Designing a minibinder against a bacterial nucleotidyl transferase domain

The site on this bacterial polymerase nucleotidyl transferase domain-containing protein poses two chemical problems at once. A helix displays tryptophan, isoleucine and histidine among arginines, while nearby loops and strands are crowded with charges. A binder, here a helical protein of 92 residues, has to cover the nonpolar surface without leaving charged groups stripped of water and unpaired.

Target sequence: MLAEIPNLDIDEAALRAFCEKWGVAELAVFGSVLRDDFGPESDVDFLVTYRGRSPSYFDWLDMRQELSDLIGRRVDLAQRSEIERDQNWIRRRHILESARRVYATAA

Starting binder: MKIEDILIKLYDIIERVFDKLKHIKDGDIQSKLKSLSNNFDLVHEAYEKGDDEGVIYYLEEILEIMEEIGSEHADEFKELIEQYKEEVKAEQ

The predicted pose of the binder on its target:
Amino acid sequence: MLAEIPNLDIDEAALRAFCEKWGVAELAVFGSVLRDDFGPESDVDFLVTYRGRSPSYFDWLDMRQELSDLIGRRVDLAQRSEIERDQNWIRRRHILESARRVYATAA
Amino acid sequence: MKIEDILIKLYDIIERVFDKLKHIKDGDIQSKLKSLSNNFDLVHEAYEKGDDEGVIYYLEEILEIMEEIGSEHADEFKELIEQYKEEVKAEQ
Repeated sequence: MLAEIPNLDIDEAALRAFCEKWGVAELAVFGSVLRDDFGPESDVDFLVTYRGRSPSYFDWLDMRQELSDLIGRRVDLAQRSEIERDQNWIRRRHILESARRVYATAA
Repeated sequence: MKIEDILIKLYDIIERVFDKLKHIKDGDIQSKLKSLSNNFDLVHEAYEKGDDEGVIYYLEEILEIMEEIGSEHADEFKELIEQYKEEVKAEQ
């Protein structure tokens, strides 16, 4: 099930093209975009799962900028597997339990 | 787990404070945000050791920082600290 996020107006076709280009298996949002205190200066936080190998650092920078251009806002892009390995279980649970999926490849 | 849920709610409030302030170009504010982060790392470490007094101490340090910056979330954070204290007593 892909969530509809009130604070976020995404062109679904553009998001699909972006995810296909960058090898994204799943993309979710977390953080302030899910809350009523989301404002004009808020970043949009994304949690990404790649189908294969994650991008290099320089490719990641390009990917983040491209997503920012698509969303029209500053974005952060965190890898789900890295959050799953976070030693601080409080931060880990907070992020993973609140995240809402906005893209997934077809099963 | 009632205590773990309180800790997650406390963290959520800390993240709201960060979200509001992280882009502000002011060295004092950025230093206070770093102190919030460092104290929350210490909360986690104290919790893992079973040190409830340490958890409370570091949470109250975070509350003091929130009050210094005038955060609108300070009262809610304080109430959750009191709930943490009540739950610790209930489990003894």

All structures and binding effects described here are computed, and none was measured. Each step makes substitutions in the binder and is compared with the baseline, the best design up to that point.

1. Lysine 20 goes to glutamate and lysine 22 to arginine. The first, on helix 1, has no lasting target contact; the second, in the following loop, forms a salt bridge with target Asp43. Predicted affinity decreases sharply, and the baseline stands. The variant cannot be placed reliably on the target. Arginine keeps its position's charge, so the reversal at 20 is a suspect, but the two effects cannot be separated.

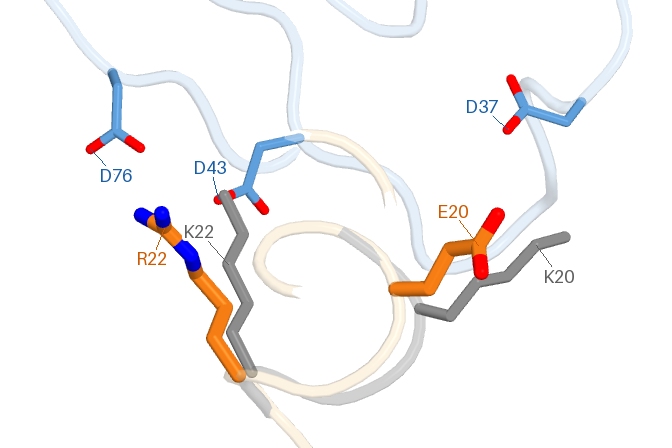
Lysine 20 to glutamate and lysine 22 to arginine, overlaid on the baseline pose near target Asp37, Asp43 and Asp76, with old side chains gray, new ones orange and target residues blue. Only one of the repeated predictions is pictured each time, with dashes for its possible hydrogen bonds; a bond that most other predictions lack is treated as absent in the text.

2. On helix 1, glutamate 15 goes to aspartate and arginine 16 to tyrosine. The glutamate only grazes target His94, while the arginine lies against target Arg35, despite their like charges, and pairs with target Asp37. The variant is expected to be a much weaker binder and is dropped. No dependable complex emerges. Tyrosine cannot make the salt bridge and aspartate is a poorer helix former, so both could contribute.

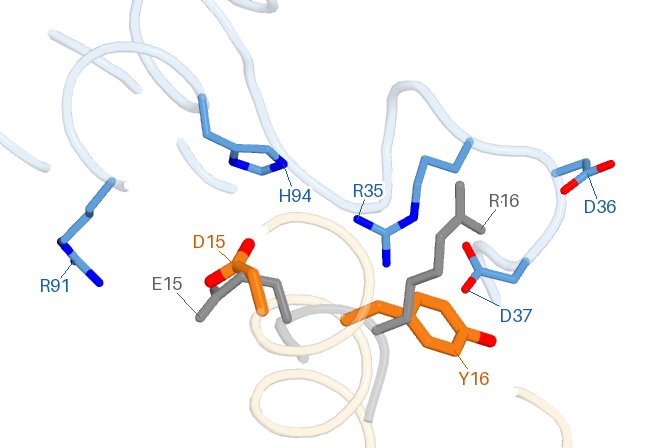
Glutamate 15 to aspartate and arginine 16 to tyrosine, overlaid on the baseline pose beside target Arg35, Asp37 and His94.

3. Aspartate 19 goes to tryptophan and lysine 20 to isoleucine, both on helix 1. The aspartate pairs with target Arg35 but also sits near the like charge of target Asp45; the lysine has no regular partner. The combination is predicted to be very harmful and is not kept. The binding mode becomes uncertain, plausibly because a large hydrophobic ring replaces an ion pair in a highly polar patch.

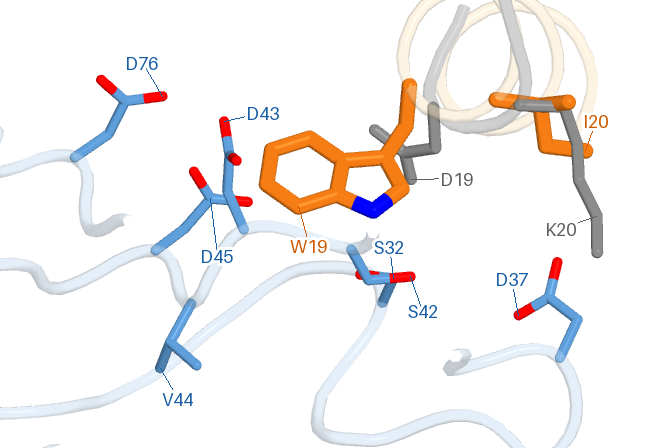
Aspartate 19 to tryptophan and lysine 20 to isoleucine, overlaid on the baseline pose near target Ser32, Asp43 and Asp45.

4. Histidine 73 goes to tyrosine and phenylalanine 77 to tyrosine. Both are on helix 4, and neither touches the target consistently. Predicted affinity increases, and this becomes the baseline. Binder Tyr73 now hydrogen-bonds to target Asp37, while binder Tyr77 still has no steady partner. The longer reach of a phenolic hydroxyl, a good donor to carboxylates, offers a likely explanation, although neither substitution is tested alone.

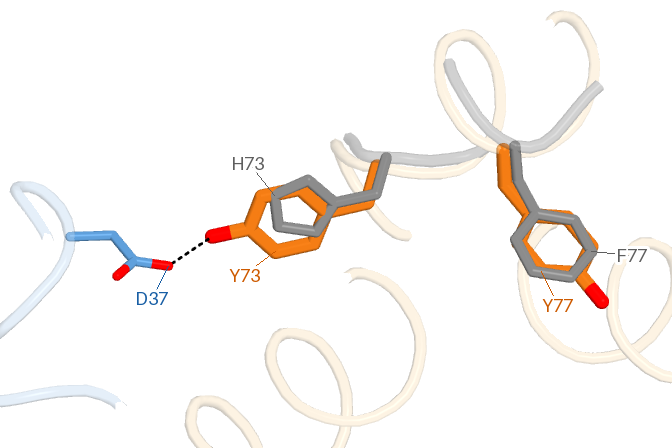
Histidine 73 to tyrosine and phenylalanine 77 to tyrosine, shown with target Asp37.

5. Isoleucine 8 goes to tryptophan on helix 1, and tyrosine 47 to tryptophan on helix 2. The isoleucine rests against target Trp89, Arg93 and His94, and the tyrosine also meets that Trp89. The result is expected to be a far weaker binder, so the baseline stays. Its position on the target is unresolved. Two larger side chains around the same indole may simply overfill the space.

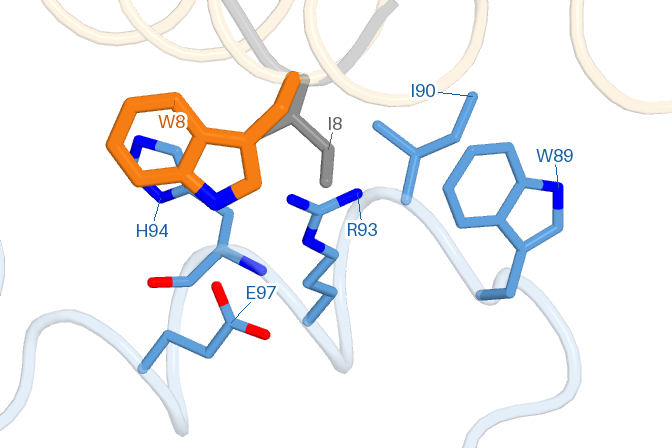
Isoleucine 8 to tryptophan, with target Trp89, Arg93 and His94.

6. Leucine 7 goes to valine and phenylalanine 40 to leucine. From helix 1, the leucine contacts target Trp89 and Ile90; from helix 2, the phenylalanine also covers that Ile90. Predicted affinity decreases greatly, and the pair is discarded. There is no trustworthy pose to inspect. Both replacements are hydrophobic but smaller, which suggests that greasiness is insufficient if the side chains no longer fill the space around the target isoleucine.

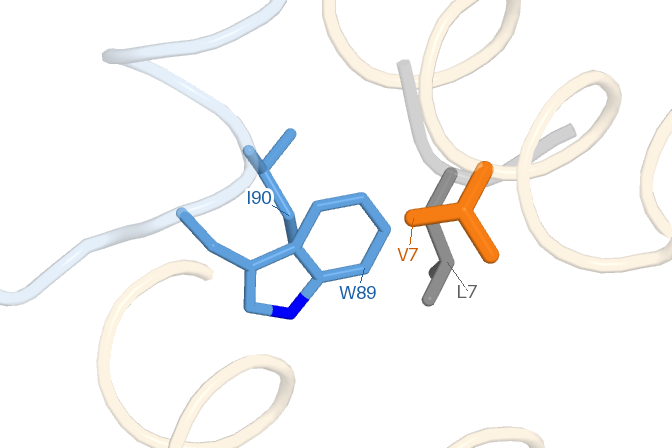
Leucine 7 to valine, with target Trp89 and Ile90.

7. Glutamate 4 goes to asparagine and leucine 7 to isoleucine. Both helix 1 residues lie against target Trp89, and the leucine also reaches target Ile90. This is predicted to be very harmful, leaving the baseline unchanged. The docking is again unreliable. Asparagine is shorter than glutamate, and isoleucine moves leucine's branch toward the backbone, so both may fit the target's indole less well.

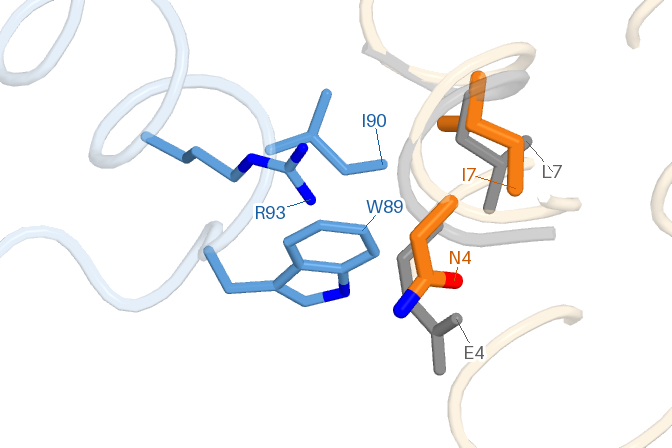
Glutamate 4 to asparagine and leucine 7 to isoleucine, near target Trp89, Ile90 and Arg93.

8. Isoleucine 8 goes to valine and glutamate 15 to methionine, both on helix 1. The isoleucine contacts target Trp89, Arg93 and His94, and the glutamate just brushes the same histidine. The variant is expected to be a stronger binder and becomes the baseline. Binder Val8 keeps target Arg93 and His94 but gives up Trp89, while binder Met15 still only skims the histidine. These contacts do not explain the gain; slightly easier packing at 8 or the loss of an unpaired charge at 15 might.

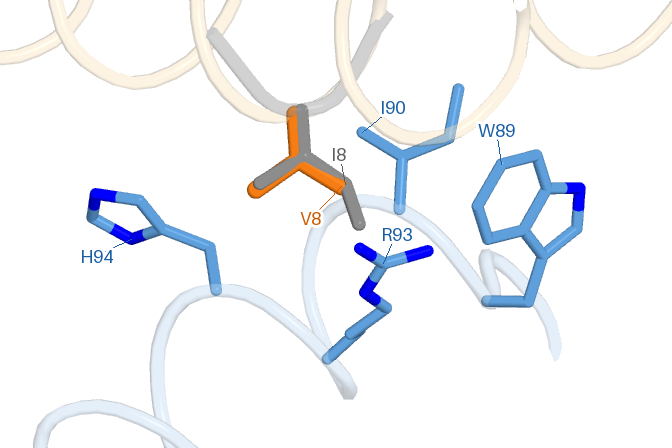
Isoleucine 8 to valine, with target Trp89, Ile90, Arg93 and His94.

9. Lysine 20 goes to serine and phenylalanine 40 to aspartate. The lysine makes no sustained target contact, whereas the phenylalanine covers target Ile90. Predicted affinity decreases steeply, and neither substitution is retained. No convincing complex forms in the model. A carboxylate is a poor partner for isoleucine and costly to bury, making position 40 the likelier cause.

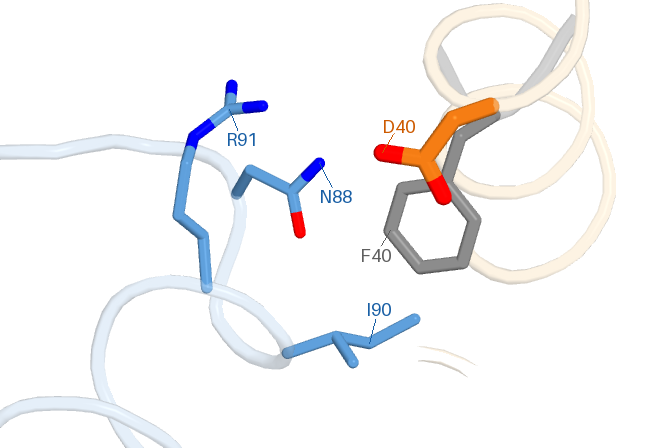
Phenylalanine 40 to aspartate, overlaid on the baseline pose beside target Asn88, Ile90 and Arg91.

10. Histidine 44 goes to valine and glutamate 64 to serine. The histidine, on helix 2, hydrogen-bonds to the backbone of target Gln87 and leans on target Asn88; the glutamate, on helix 3, has no steady target contact. The pair is predicted to be harmful and is set aside. Binder Val44 still touches target Asn88, and binder Ser64 gains no partner. The probable cost is the backbone hydrogen bond, which a valine side chain cannot make.

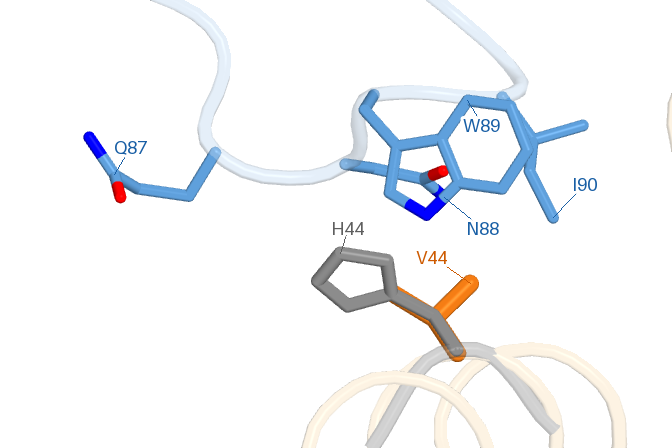
Histidine 44 to valine, with target Gln87, Asn88 and Trp89.

11. Aspartate 19 goes to leucine and lysine 22 to arginine. The aspartate pairs with target Arg35, close to target Asp45, and the lysine lies along target Asp43 in a salt bridge. This is expected to be a much weaker binder, and the baseline holds. Binder Leu19 only grazes target Ser32 and Asp45, while binder Arg22 bridges to both target Asp43 and Asp45. The extra ion pair apparently cannot offset losing the one with target Arg35, though the arginine, also present in step 1, may carry its own cost.

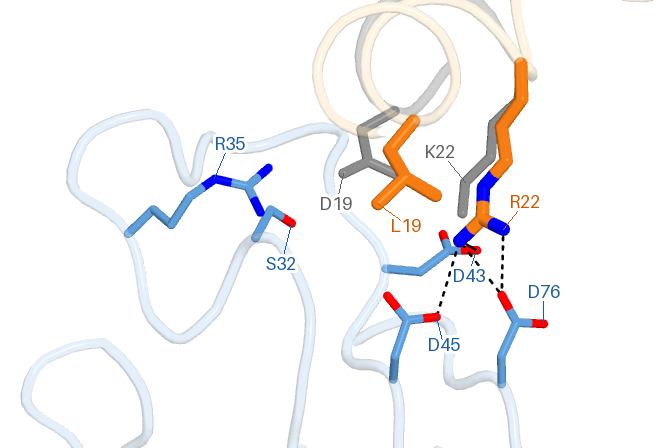
Aspartate 19 to leucine and lysine 22 to arginine, among target Ser32, Arg35, Asp43 and Asp45.

12. Phenylalanine 40, which sits against target Ile90, goes to aspartate, and glutamate 64, with no regular target partner, goes to serine. Predicted affinity decreases markedly, so the variant is dropped. Neither new residue holds a target contact, and binder His44 loses its hydrogen bond to the backbone of target Gln87. The phenyl ring may therefore both cover the target isoleucine and position the next turn of helix 2.

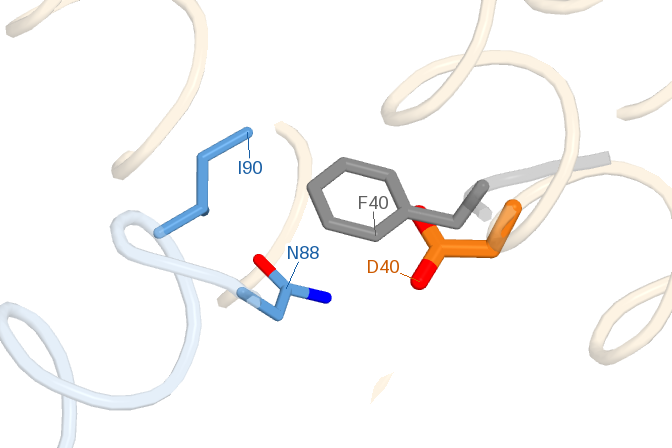
Phenylalanine 40 to aspartate, with target Asn88 and Ile90.

13. Glutamate 4 goes to arginine and tyrosine 47 to glutamate. The original residues flank target Trp89 from helices 1 and 2. The substitutions are predicted to be very harmful and are not carried forward. With no reliable pose, the reason is a guess: the target's indole loses an aromatic neighbor, and a new positive charge arrives near target Arg93.

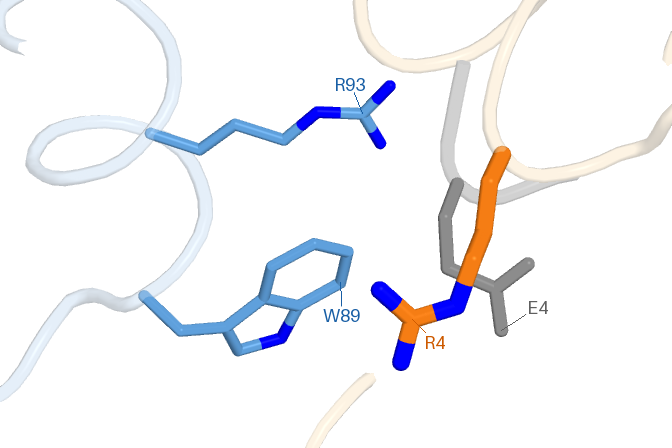
Glutamate 4 to arginine, with target Trp89 and Arg93.

14. On helix 2, aspartate 41 goes to methionine and histidine 44 to valine. In the current baseline the aspartate forms a salt bridge with target Arg91, and the histidine engages target Asn88 and the Gln87 backbone. The variant is expected to be a weaker binder and is passed over. Binder Met41 has no lasting target contact, and binder Val44 keeps only target Asn88. The resemblance to step 10 points to the missing hydrogen bond, leaving the salt bridge's own value unclear.

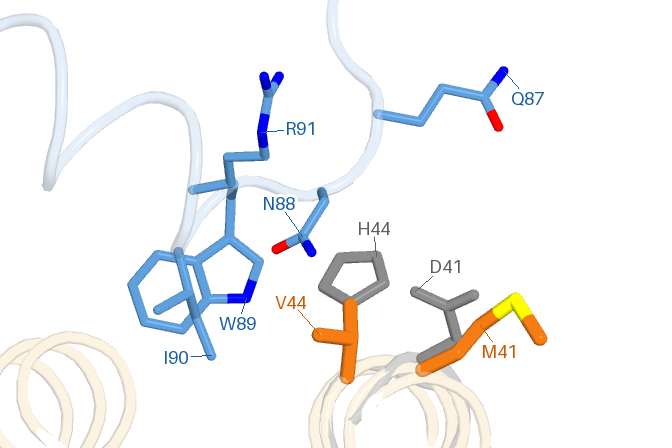
Aspartate 41 to methionine and histidine 44 to valine, with target Gln87, Asn88 and Arg91.

15. Glutamate 4 goes to aspartate and phenylalanine 40 to tyrosine. They contact target Trp89 and Ile90, respectively. Predicted affinity decreases by a wide margin, and the baseline remains. Binder Asp4 still meets target Trp89, but binder Tyr40 only brushes target Asn88 and Ile90. Elsewhere, binder Leu7 loses target Ile90, binder His44 its hydrogen bond to the target backbone, and binder Glu48 its hydrogen bond to target Trp89. Such widespread loosening suggests a shifted binder, perhaps because the added hydroxyl does not fit.

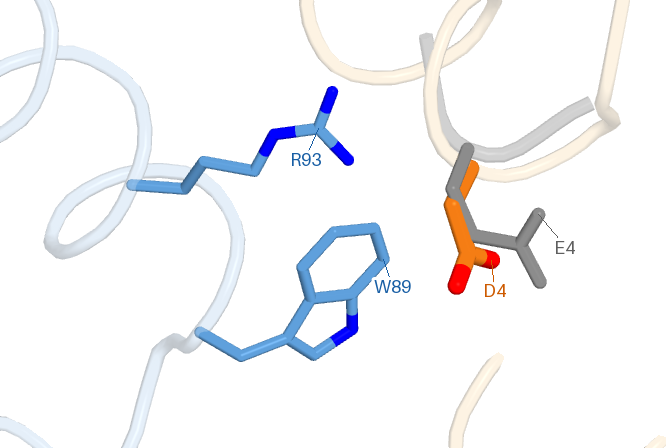
Glutamate 4 to aspartate, with target Trp89 and Arg93.

16. Valine 8 goes to alanine and tyrosine 11 to proline. On helix 1, the valine contacts target Arg93 and His94, and the tyrosine spans target Ile90, Arg91 and His94. This is predicted to be very harmful and is discarded. The model settles on no clear arrangement. Both substitutions remove contact surface, and proline, lacking an amide hydrogen, probably also distorts the helix.

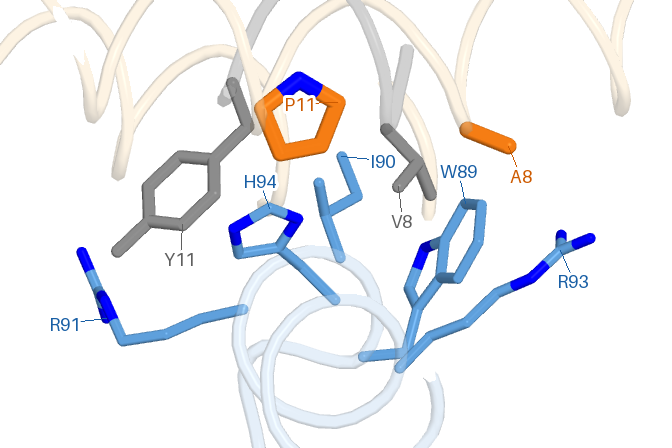
Valine 8 to alanine and tyrosine 11 to proline, facing target Ile90, Arg91, Arg93 and His94.

17. Tyrosine 11 goes to histidine and phenylalanine 40 to tyrosine. Both original rings touch target Ile90, and the tyrosine also contacts target Arg91 and His94. The variant is expected to be a far weaker binder, so the baseline is kept. Its placement is uncertain. Both positions stay aromatic, which suggests that ring size and polarity matter around the target isoleucine.

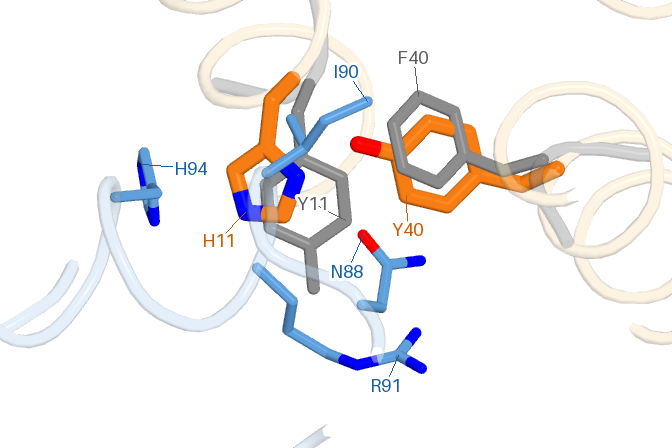
Tyrosine 11 to histidine and phenylalanine 40 to tyrosine, overlaid on the baseline pose near target Ile90, Arg91 and His94.

18. Glutamate 4, lying against target Trp89, goes to isoleucine, and phenylalanine 40, against target Ile90, goes to asparagine. Predicted affinity decreases strongly, and the pair is not adopted. No credible pose results. A small polar amide at 40 probably leaves the target isoleucine poorly covered, which masks whatever the substitution at 4 does.

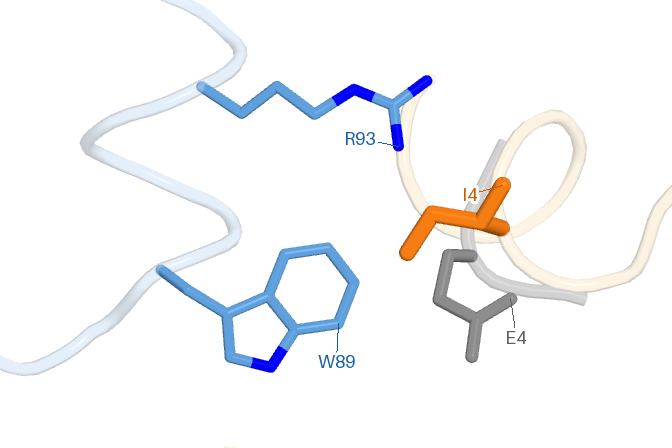
Glutamate 4 to isoleucine, overlaid on the baseline pose with target Trp89 and Arg93.

The best design is the baseline from step 8. It carries histidine 73 to tyrosine, phenylalanine 77 to tyrosine, isoleucine 8 to valine and glutamate 15 to methionine. It is expected to be a much stronger binder than the starting design, and its interface is modelled with confidence.

Final binder: MKIEDILVKLYDIIMRVFDKLKHIKDGDIQSKLKSLSNNFDLVHEAYEKGDDEGVIYYLEEILEIMEEIGSEYADEYKELIEQYKEEVKAEQ

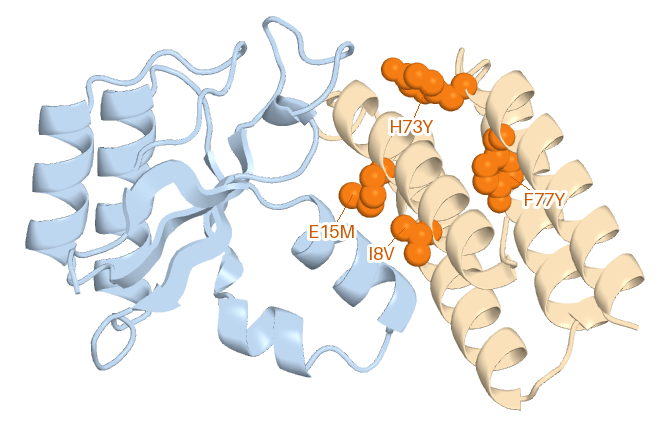
The whole final complex, with the target pale blue, the binder pale orange and the side chains that differ from the start as orange spheres.

The predictions favor a closely fitted cover for target Trp89 and Ile90, supplied by binder Leu7, Tyr11, Phe40 and Tyr47, with binder Glu4 alongside and binder Glu48 hydrogen-bonding to the tryptophan. Phenylalanine at 40 is the most thoroughly probed: every variant with leucine, aspartate, asparagine or tyrosine there fares much worse. Position 8, facing target Arg93 and His94, appears to suit a modest aliphatic side chain such as valine.

Around this core, the predictions favor specific polar partners: histidine at 44 for the backbone of target Gln87, aspartate at 19 for target Arg35, lysine at 22 for target Asp43, and tyrosine at 73 for target Asp37. Binder Asp5, Asp12 and His23 also make polar contacts but are never varied. Since all substitutions come in pairs, individual preferences remain inferences. The computed outcomes argue against reshaping the cover around the target's tryptophan and isoleucine, putting proline in helix 1, and trading paired polar groups for hydrophobic ones.